The target is a DUF7674 domain-containing protein from Cyanobacteriota, and the sequence used here may be a single domain of it.

Target sequence: MKTITLDNLAIGLVEAVPELRSAYEAELEWWGDEQPGVHIIFGDIFNPYLISLLESDNQPERLKPVFNFLEELANHEDVQVQEVVAVTVCERLGDRAEWLAKARQYMGKTTLSFSQEMEAFWSRDAKPPQNGKMDKPTLSTSAT

Its site is largely helical. Target W30 and W31 lie at one side, near a helix that begins with V38, H39 and I40. The site continues across target V87, T88, E91 and R92 to a second aromatic pair, F121 and W122.

The starting design, a 63-residue minibinder that meets this site mainly with its first two helices: MRREYPFVFIFVRLIPEGKLSEKLQKDIKKKFRRLFKINPEIIDELKDLLTDEQFEEFMNFVN

Predicted structure:
């Protein structure tokens, strides 16, 4: 097992999920001379892949290894590695109740704790609208 | 909920708490500097999603 660090985490993602290699290479090409950071990579290629699995019919053979990898990151000693799961992934999974419910069937204990904290954070911080805007966007936006 | 701009809402809620790492802050800035350059219409969408105060804070953070 390779030692995951913040610096190699994008490579570690592609090794854990080989299906993402083409998307990863396209992502790097789109950024050209700029190096995208790990949160950008997870947001741009991993999160859409995970959402596509959650929207598909029962995919346990793909979802189990993905959530095992996420649990490894969630239990990592480096809190900056943990942040990729706790913030970038878990914030996205909460966008739809259907995604979250299915994802939670596969989450390990630490990933579930991060997910629960993220959802409680959004609920706890809800306030009456100010200036006609809400603190949270609605789930009903369907541009994708 | 947060459809296309999860990092914006992460910024708005977590930056006042001091809970965004330097790494995540850099990534948010890098992503939105590029997005604003390629598709300026995103700025109008953010203005609709945020309060005036939040929008000004986010734009100052990115720029």
């Amino acid at each position: 097992m390779k030692t995951i660090t913040l610096d190699n985490l994008a490579i570690g993602l592609v090794e854990a999920v080989p299906e993402l290699r083409s998307a990863y290479e396209a992502e790097l090409e789109w950024w050209g001379d700029e190096q995208p950071g790990v949160h950008i990579i997870f947001g741009d290629i991993f999160n859409p892949y995970l959402i596509s699995l959650l929207e598909s019919d029962n995919q346990p053979e793909r979802l189990k290894p993905v959530f095992n990898f996420l649990e490894e990151l969630a239990n990592h000693e480096d809190v900056q590695v943990q942040e990729v799961v706790a913030v970038t992934v878990c914030e996205r999974l909460g966008d739809r109740a259907e995604w979250l419910a299915k994802a939670r069937q596969y989450m390990g204990k630490t990933t579930l704790s991060f997910s629960q904290e993220m959802e409680a954070f959004w609920s706890r911080d809800a306030k009456p609208p100010q200036n006609g805007k809400m603190d949270k966007p609605t789930l009903s936006t369907s541009a994708t | 909920m947060r459809r296309e701009y999860p990092f914006v809402f992460i910024f708005v809620r977590l930056i006042p708490e001091g809970k965004l790492s330097e790494k995540l802050q850099k990534d948010i800035k890098k992503k939105f500097r590029r997005l604003f350059k390629i598709n300026p219409e995103i700025i109008d969408e953010l203005k609709d999603l945020l309060t005036d105060e939040q929008f000004e804070e986010f734009m100052n953070f990115v720029n």

Every structure and binding effect described here is inferred by computation, not observed in an experiment. Each candidate adds mutations to the incumbent, the best design so far, and is compared with it. Mutations are always in the binder, and target residues are marked as such.

## Candidate 1: K23I/L50D

K23, in helix 2, only grazes target L6, G37 to H39, and Q80, while loop residue L50 has no steady partner. What does K23I/L50D do?

Result: The modelled interface is essentially unchanged, and the starting design stays. I23 settles against target L6, H39 and Q80, D50 brushes target K127, and the binder shifts. Either the closer packing adds little or the two mutations offset each other.

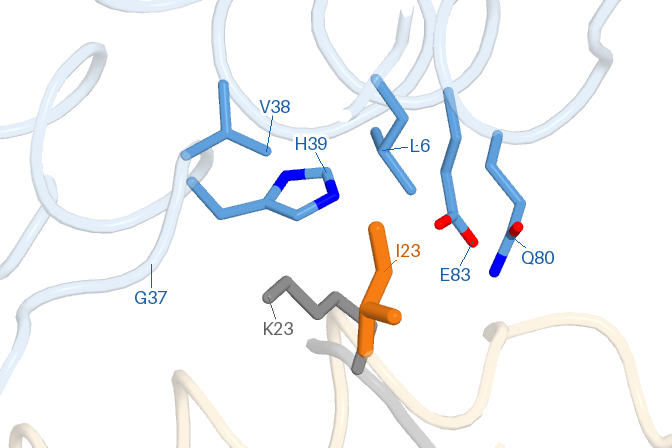
K23I, with the old side chain in gray, the new one in orange, and target residues including L6, H39 and Q80 in blue. Dashes in these pictures mark polar contacts in a single prediction; some don't hold up in repeat predictions, and the text doesn't count them.

## Candidate 2: F7M/I38K

F7, in helix 1, rests on target H39 and T88, and I38, in helix 2, on target W30. How does F7M/I38K fare?

Result: The modelled interface improves, and both mutations are carried forward. M7 lies against target H39 and I40, K38 keeps the contact with target W30, and binder R34 gains a hydrogen bond to the backbone of target W31. Flexible methionine may fit better than a rigid ring, though neither mutation is tested alone.

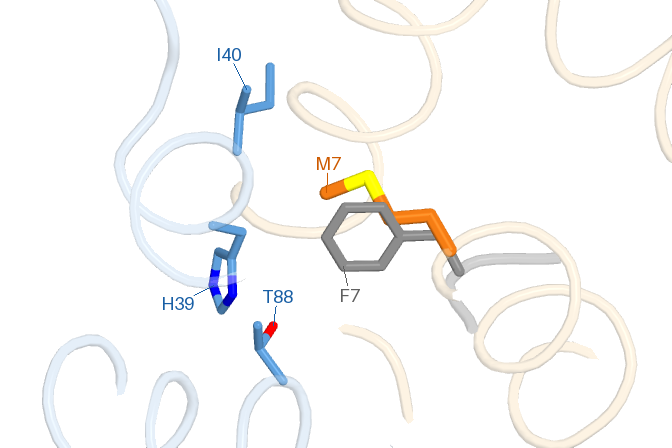
F7M beside target H39, I40 and T88.

## Candidate 3: K19L/K23L

Loop residue K19 leans on target F121, and K23 still only skims the patch around target L6, H39 and Q80. What if both become leucine?

Result: This pair improves the modelled interface and gives a new incumbent. L23 nestles against target L6, H39 and Q80, while L19 only brushes target F121. Binder S21 and L24 let go of target E83. Covering the patch with a nonpolar side chain plausibly helps, but I23 made similar contacts with no net gain, so leucine's shape or the accompanying mutations may matter.

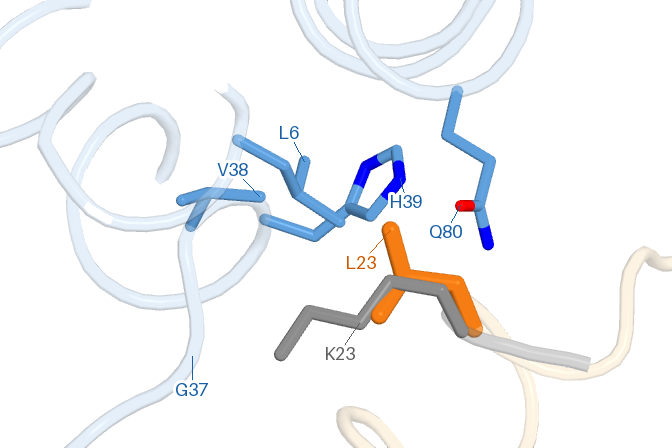
K23L near target L6, H39 and Q80.

## Candidate 4: L23E/K31Y

L23 now covers that patch, and K31, in helix 2, touches target I40 and forms a salt bridge with target D44. What follows from L23E/K31Y?

Result: The modelled interface deteriorates sharply. E23 retains only target L6, and Y31 keeps target I40 but loses the salt bridge. Reduced nonpolar packing and the missing charge pair probably both contribute.

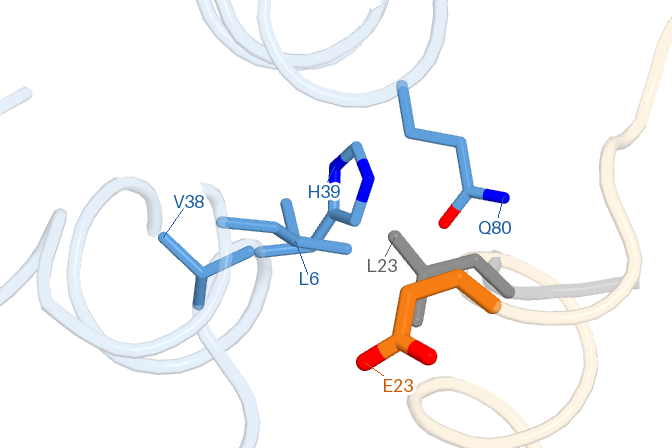
L23E with target L6, V38, H39 and Q80.

## Candidate 5: K26E/K30A

In helix 2, K26 makes no lasting contact, whereas K30 lies along target W31 and I40 and hydrogen-bonds to the backbone of target Q35. What comes of replacing both lysines?

Result: The modelled interface deteriorates, so the incumbent stays. A30 reaches only target W31, and E26 finds no partner. The likely cost is the loss of lysine's reach and hydrogen bond at 30, although the charge reversal at 26 could also count.

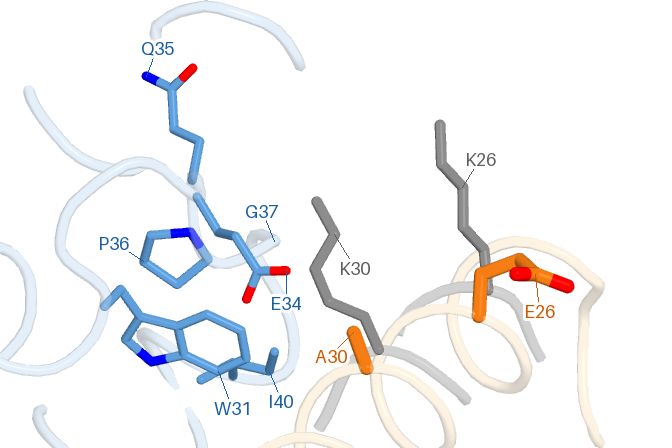
K30A and K26E, with target residues including W31, Q35 and I40.

## Candidate 6: R2H/K31N

R2, in the opening loop, forms a salt bridge with target D95, and K31 forms one with target D44 while touching target I40. How does R2H/K31N compare?

Result: A large deterioration of the modelled interface follows. H2 has no stable contact, and N31 keeps only target I40. Both salt bridges are gone, which suggests that pairing with these acidic residues matters, without showing which pair matters more.

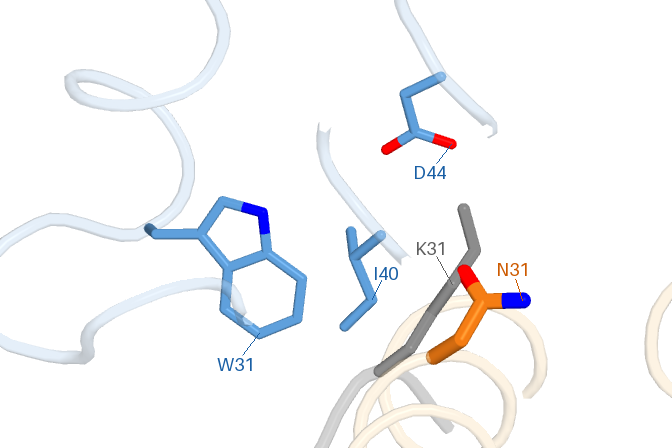
K31N beside target W31, I40 and D44.

## Candidate 7: R3D/R13G

Loop residue R3 sits against the like-charged target R92. R13, in helix 1, contacts target F121, W122 and P137 and hydrogen-bonds to the backbone of target D135. What happens with R3D/R13G?

Result: The modelled interface holds about level, and the mutations are not kept. G13 hardly reaches the target, D3 lies near another like charge, target D95, and binder F9 gains contact with target E91. The contacts do not readily explain why losing so much at 13 costs so little.

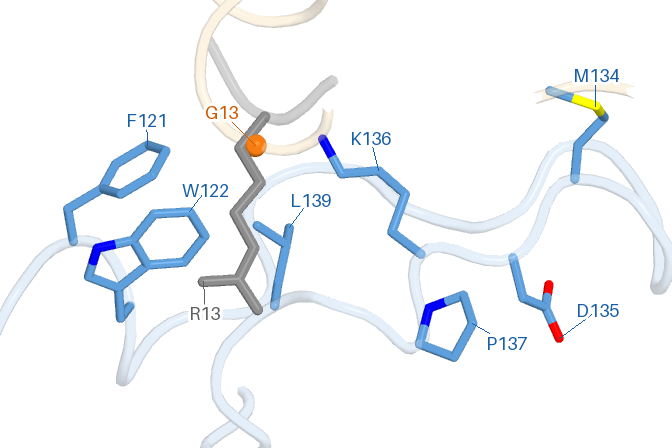
R13G near target F121, W122, D135 and P137.

## Candidate 8: R13V/L24Q

R13 lies over target F121, W122 and P137, and L24, in helix 2, sits against target H39 and V87. Where does R13V/L24Q lead?

Result: Here the modelled interface deteriorates greatly. V13 keeps only target W122, and Q24 trades target V87 for a hydrogen bond to target T88. The binder shifts, pulling M7 off target H39 and I40, and I10 off target V87. Since glycine was tolerated at 13, the polar residue at 24 is the likelier cause.

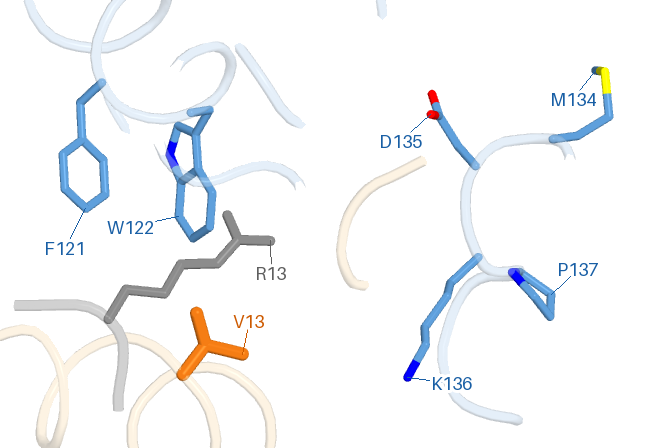
R13V with target residues including F121 and W122.

## Candidate 9: R13Y/L23E

With R13 on the target's F121 and W122, and L23 on its L6, H39 and Q80, what should we expect of R13Y/L23E?

Result: The modelled interface deteriorates. Y13 keeps both aromatic partners and hydrogen-bonds to the backbone of target M134, but E23 again loses target H39 and Q80. Two setbacks sharing L23E suggest that a carboxylate suits this patch poorly.

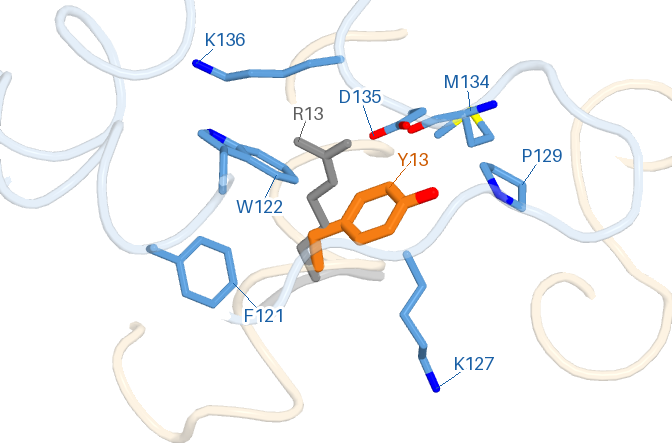
R13Y near target F121, W122 and M134.

## Candidate 10: L23N/Q54Y

L23 contacts target L6, H39 and Q80, while Q54, in helix 4, has no regular partner. What is the effect of L23N/Q54Y?

Result: The modelled interface deteriorates markedly. N23 exchanges the packing for a hydrogen bond to target Q80, and Y54 meets target D135, K136 and P137. New contacts with the target's tail apparently cannot replace nonpolar coverage at 23.

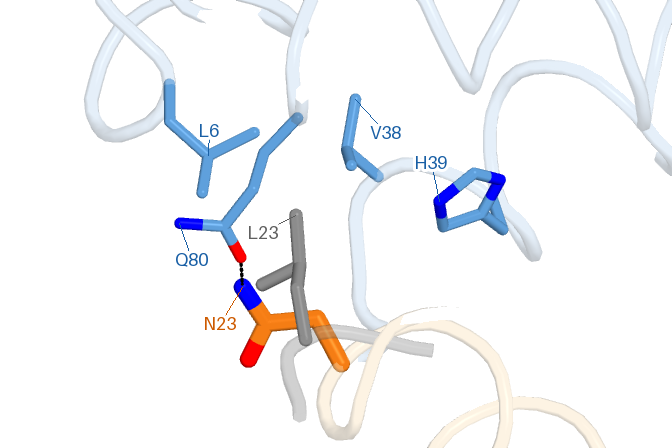
L23N with target L6, V38, H39 and Q80.

## Candidate 11: I10H/L35F

I10, in helix 1, touches target V87 and E91, and L35, in helix 2, touches target W30. What if both take on rings?

Result: The modelled interface deteriorates severely, and the binder cannot be placed reliably. Either ring might crowd its neighbours, but there are no trustworthy contacts to check.

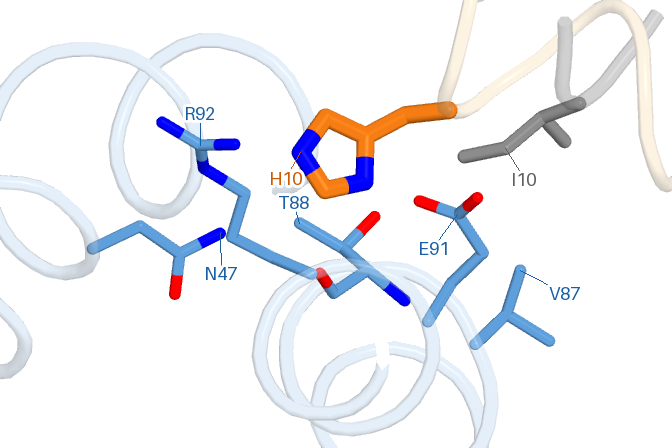
I10H laid onto the incumbent's pose, near target V87, T88 and E91.

## Candidate 12: R3G/D27S

R3 touches target R92. D27, in helix 2, tucks against target G37, H39 and I40 and hydrogen-bonds to the backbone of target V38 and H39. How does R3G/D27S turn out?

Result: The modelled interface deteriorates steeply, leaving no dependable pose. Aspartate is well suited to the exposed backbone NH groups at the start of a helix, and serine, shorter and uncharged, probably cannot cap this target helix as well.

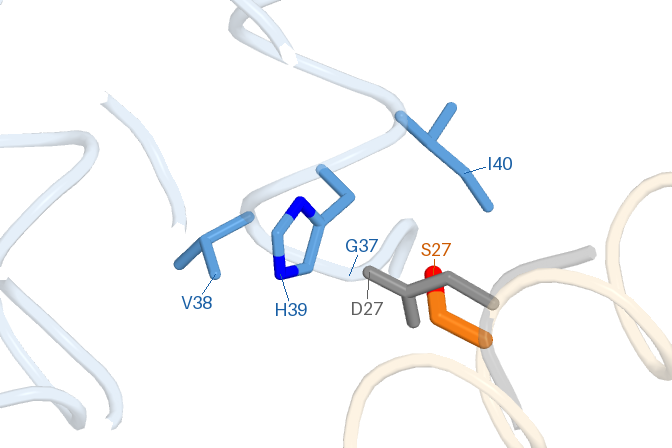
D27S laid onto the incumbent's pose, beside target G37 to I40.

## Candidate 13: D27L/L49N

D27 caps the target helix at V38 and H39, while L49, in helix 3, has no persistent contact. What does D27L/L49N bring?

Result: Again the modelled interface deteriorates greatly, and the binder's placement is uncertain. Leucine resembles aspartate in shape but its side chain cannot accept hydrogen bonds, so filling the space seems insufficient.

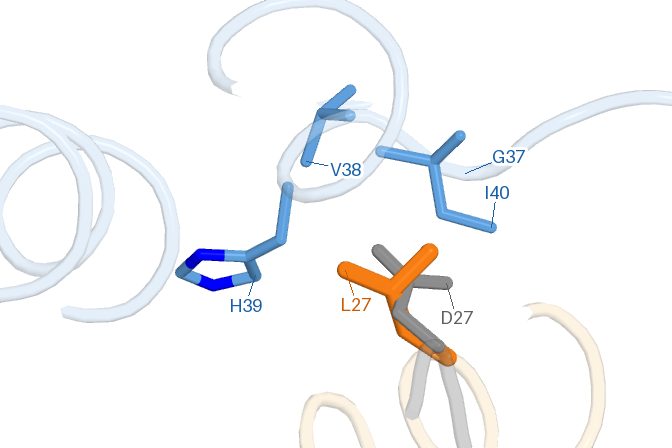
D27L laid onto the incumbent's pose, with target G37 to I40.

## Candidate 14: L14V/D27F

L14, in helix 1, rests on target F121, and D27 meets the target backbone at V38 and H39. What about a smaller side chain at 14 and a larger one at 27?

Result: No credible pose emerges, and the modelled interface deteriorates heavily. Phenylalanine adds bulk and cannot cap a helix, which points to position 27, though L14V may contribute.

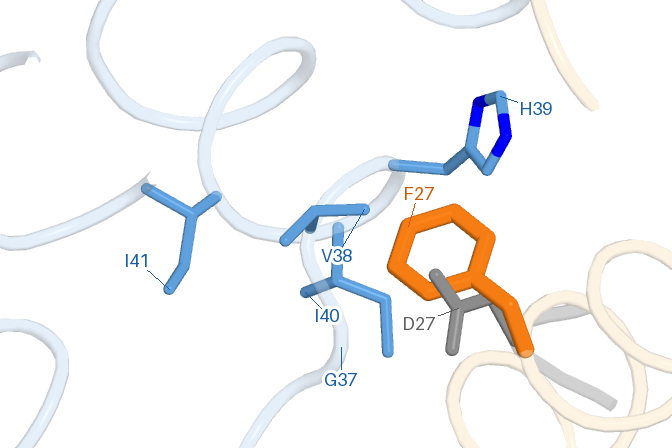
D27F laid onto the incumbent's pose, near target G37 to I41.

## Candidate 15: L24K/L50F

L24 contacts target H39 and V87, and L50 has no settled partner. How does the design respond to L24K/L50F?

Result: The modelled interface deteriorates by a wide margin. K24 keeps both neighbours and hydrogen-bonds to target T88 and the backbone of target V87, while F50 grazes target K133. As with L24Q, binder M7 and I10 lose packing. The new bonds probably fail to repay the cost of burying a polar group.

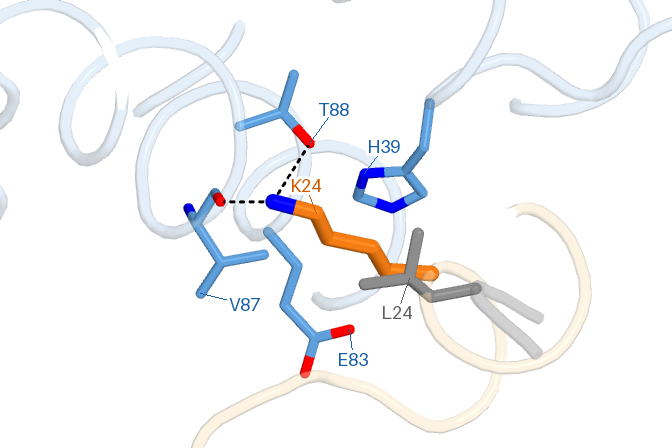
L24K among target H39, E83, V87 and T88.

## Candidate 16: R3Y/D27N

R3 lies against target R92, and D27 bonds to the backbone of target V38 and H39. What happens when they become tyrosine and asparagine?

Result: The modelled interface deteriorates, though less than with the other replacements at 27. N27 preserves those hydrogen bonds and adds one to the backbone of target I40, while Y3 has no steady contact. The bonds seem to supply part of aspartate's value, and its negative charge at the helix's positive end may supply the rest.

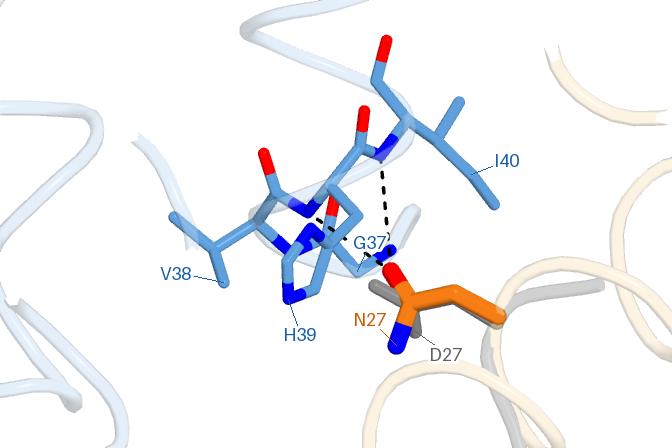
D27N beside target G37, V38, H39 and I40.

## Candidate 17: L19E/L49A

L19 only brushes target F121, and L49 has no consistent partner. Does L19E/L49A make a difference?

Result: The modelled interface deteriorates, and candidate 3 remains the incumbent. E19 loses touch with the target, A49 skims target L139, and the binder shifts. Such faint contacts do not explain the outcome well.

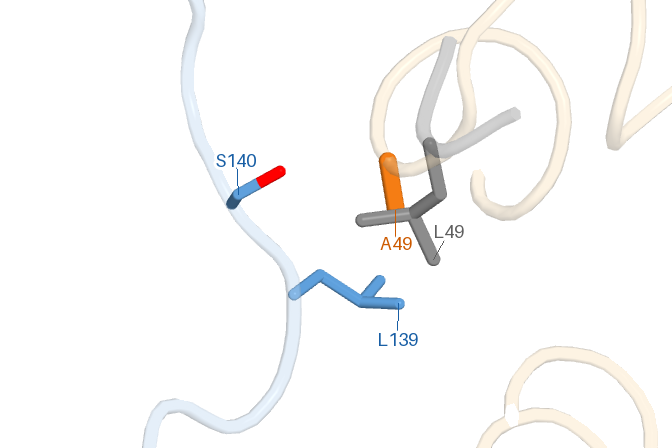
L49A with target L139 and S140.

## Candidate 18: I10T/E17L

In helix 1, I10 sits against target V87 and E91, and E17 against target F121. What does I10T/E17L do?

Result: The modelled interface improves, and this candidate becomes the incumbent. T10 hydrogen-bonds to target E91, and L17 covers target F121 and W122. As the binder shifts, L14 leaves target F121, P6 meets target R92, and salt bridges form from E4 to target R92 and from R13 to target E91. Each new side chain appears better matched to its surroundings, but their contributions cannot be separated.

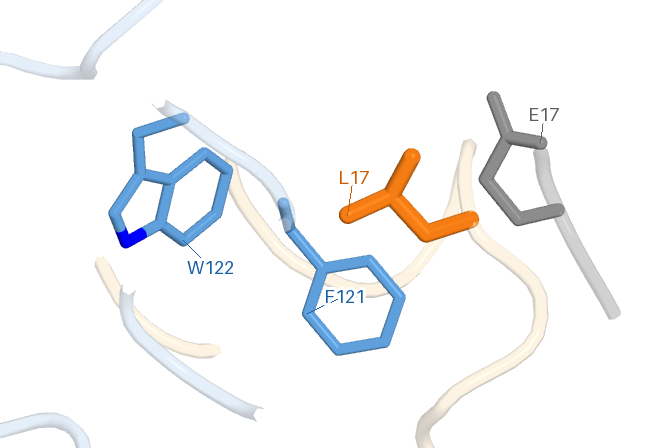
E17L beside target F121 and W122.

## What this target wants

The best design overall is candidate 18, which carries F7M/I10T/E17L/K19L/K23L/I38K. Its interface is confidently predicted and, in the model, greatly improved over the start.

Final sequence: MRREYPMVFTFVRLIPLGLLSELLQKDIKKKFRRLFKKNPEIIDELKDLLTDEQFEEFMNFVN

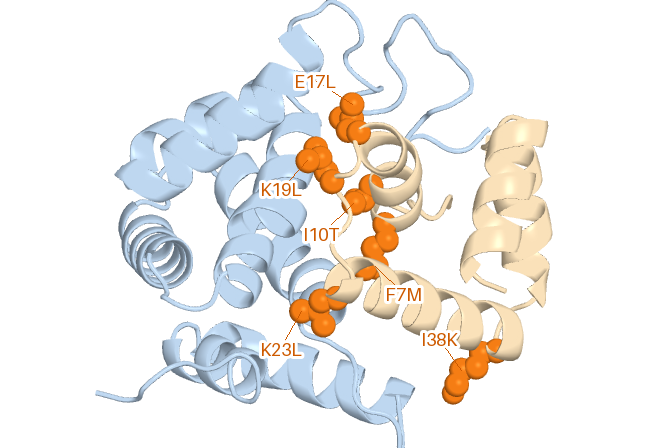
The whole final complex, with the target in pale blue, the binder in pale orange and side chains that differ from the start as orange spheres.

In binder helix 2, the predictions favor aspartate at 27 to cap the target helix at V38 and H39, with leucines at 23 and 24 around target H39. They also favor long, positive side chains: K30 reaching the backbone of target Q35, and K31 pairing with target D44. Binder R34 engages target W30, W31 and E34, although it was never varied.

In and just after helix 1, the favored combination has methionine at 7 against target H39 and I40, threonine at 10 bonding to target E91, and leucines at 14, 17 and 19 over target M118, F121 and W122. Binder R13 makes many contacts, but appeared dispensable in an earlier incumbent.

The predictions disfavor polar or charged residues at 23 and 24, every tested replacement of D27, and loss of the lysines at 30 and 31, with the caution that all mutations came in pairs. Extra hydrogen bonds and contacts with the target's tail are not predicted to make up for disturbing these central positions.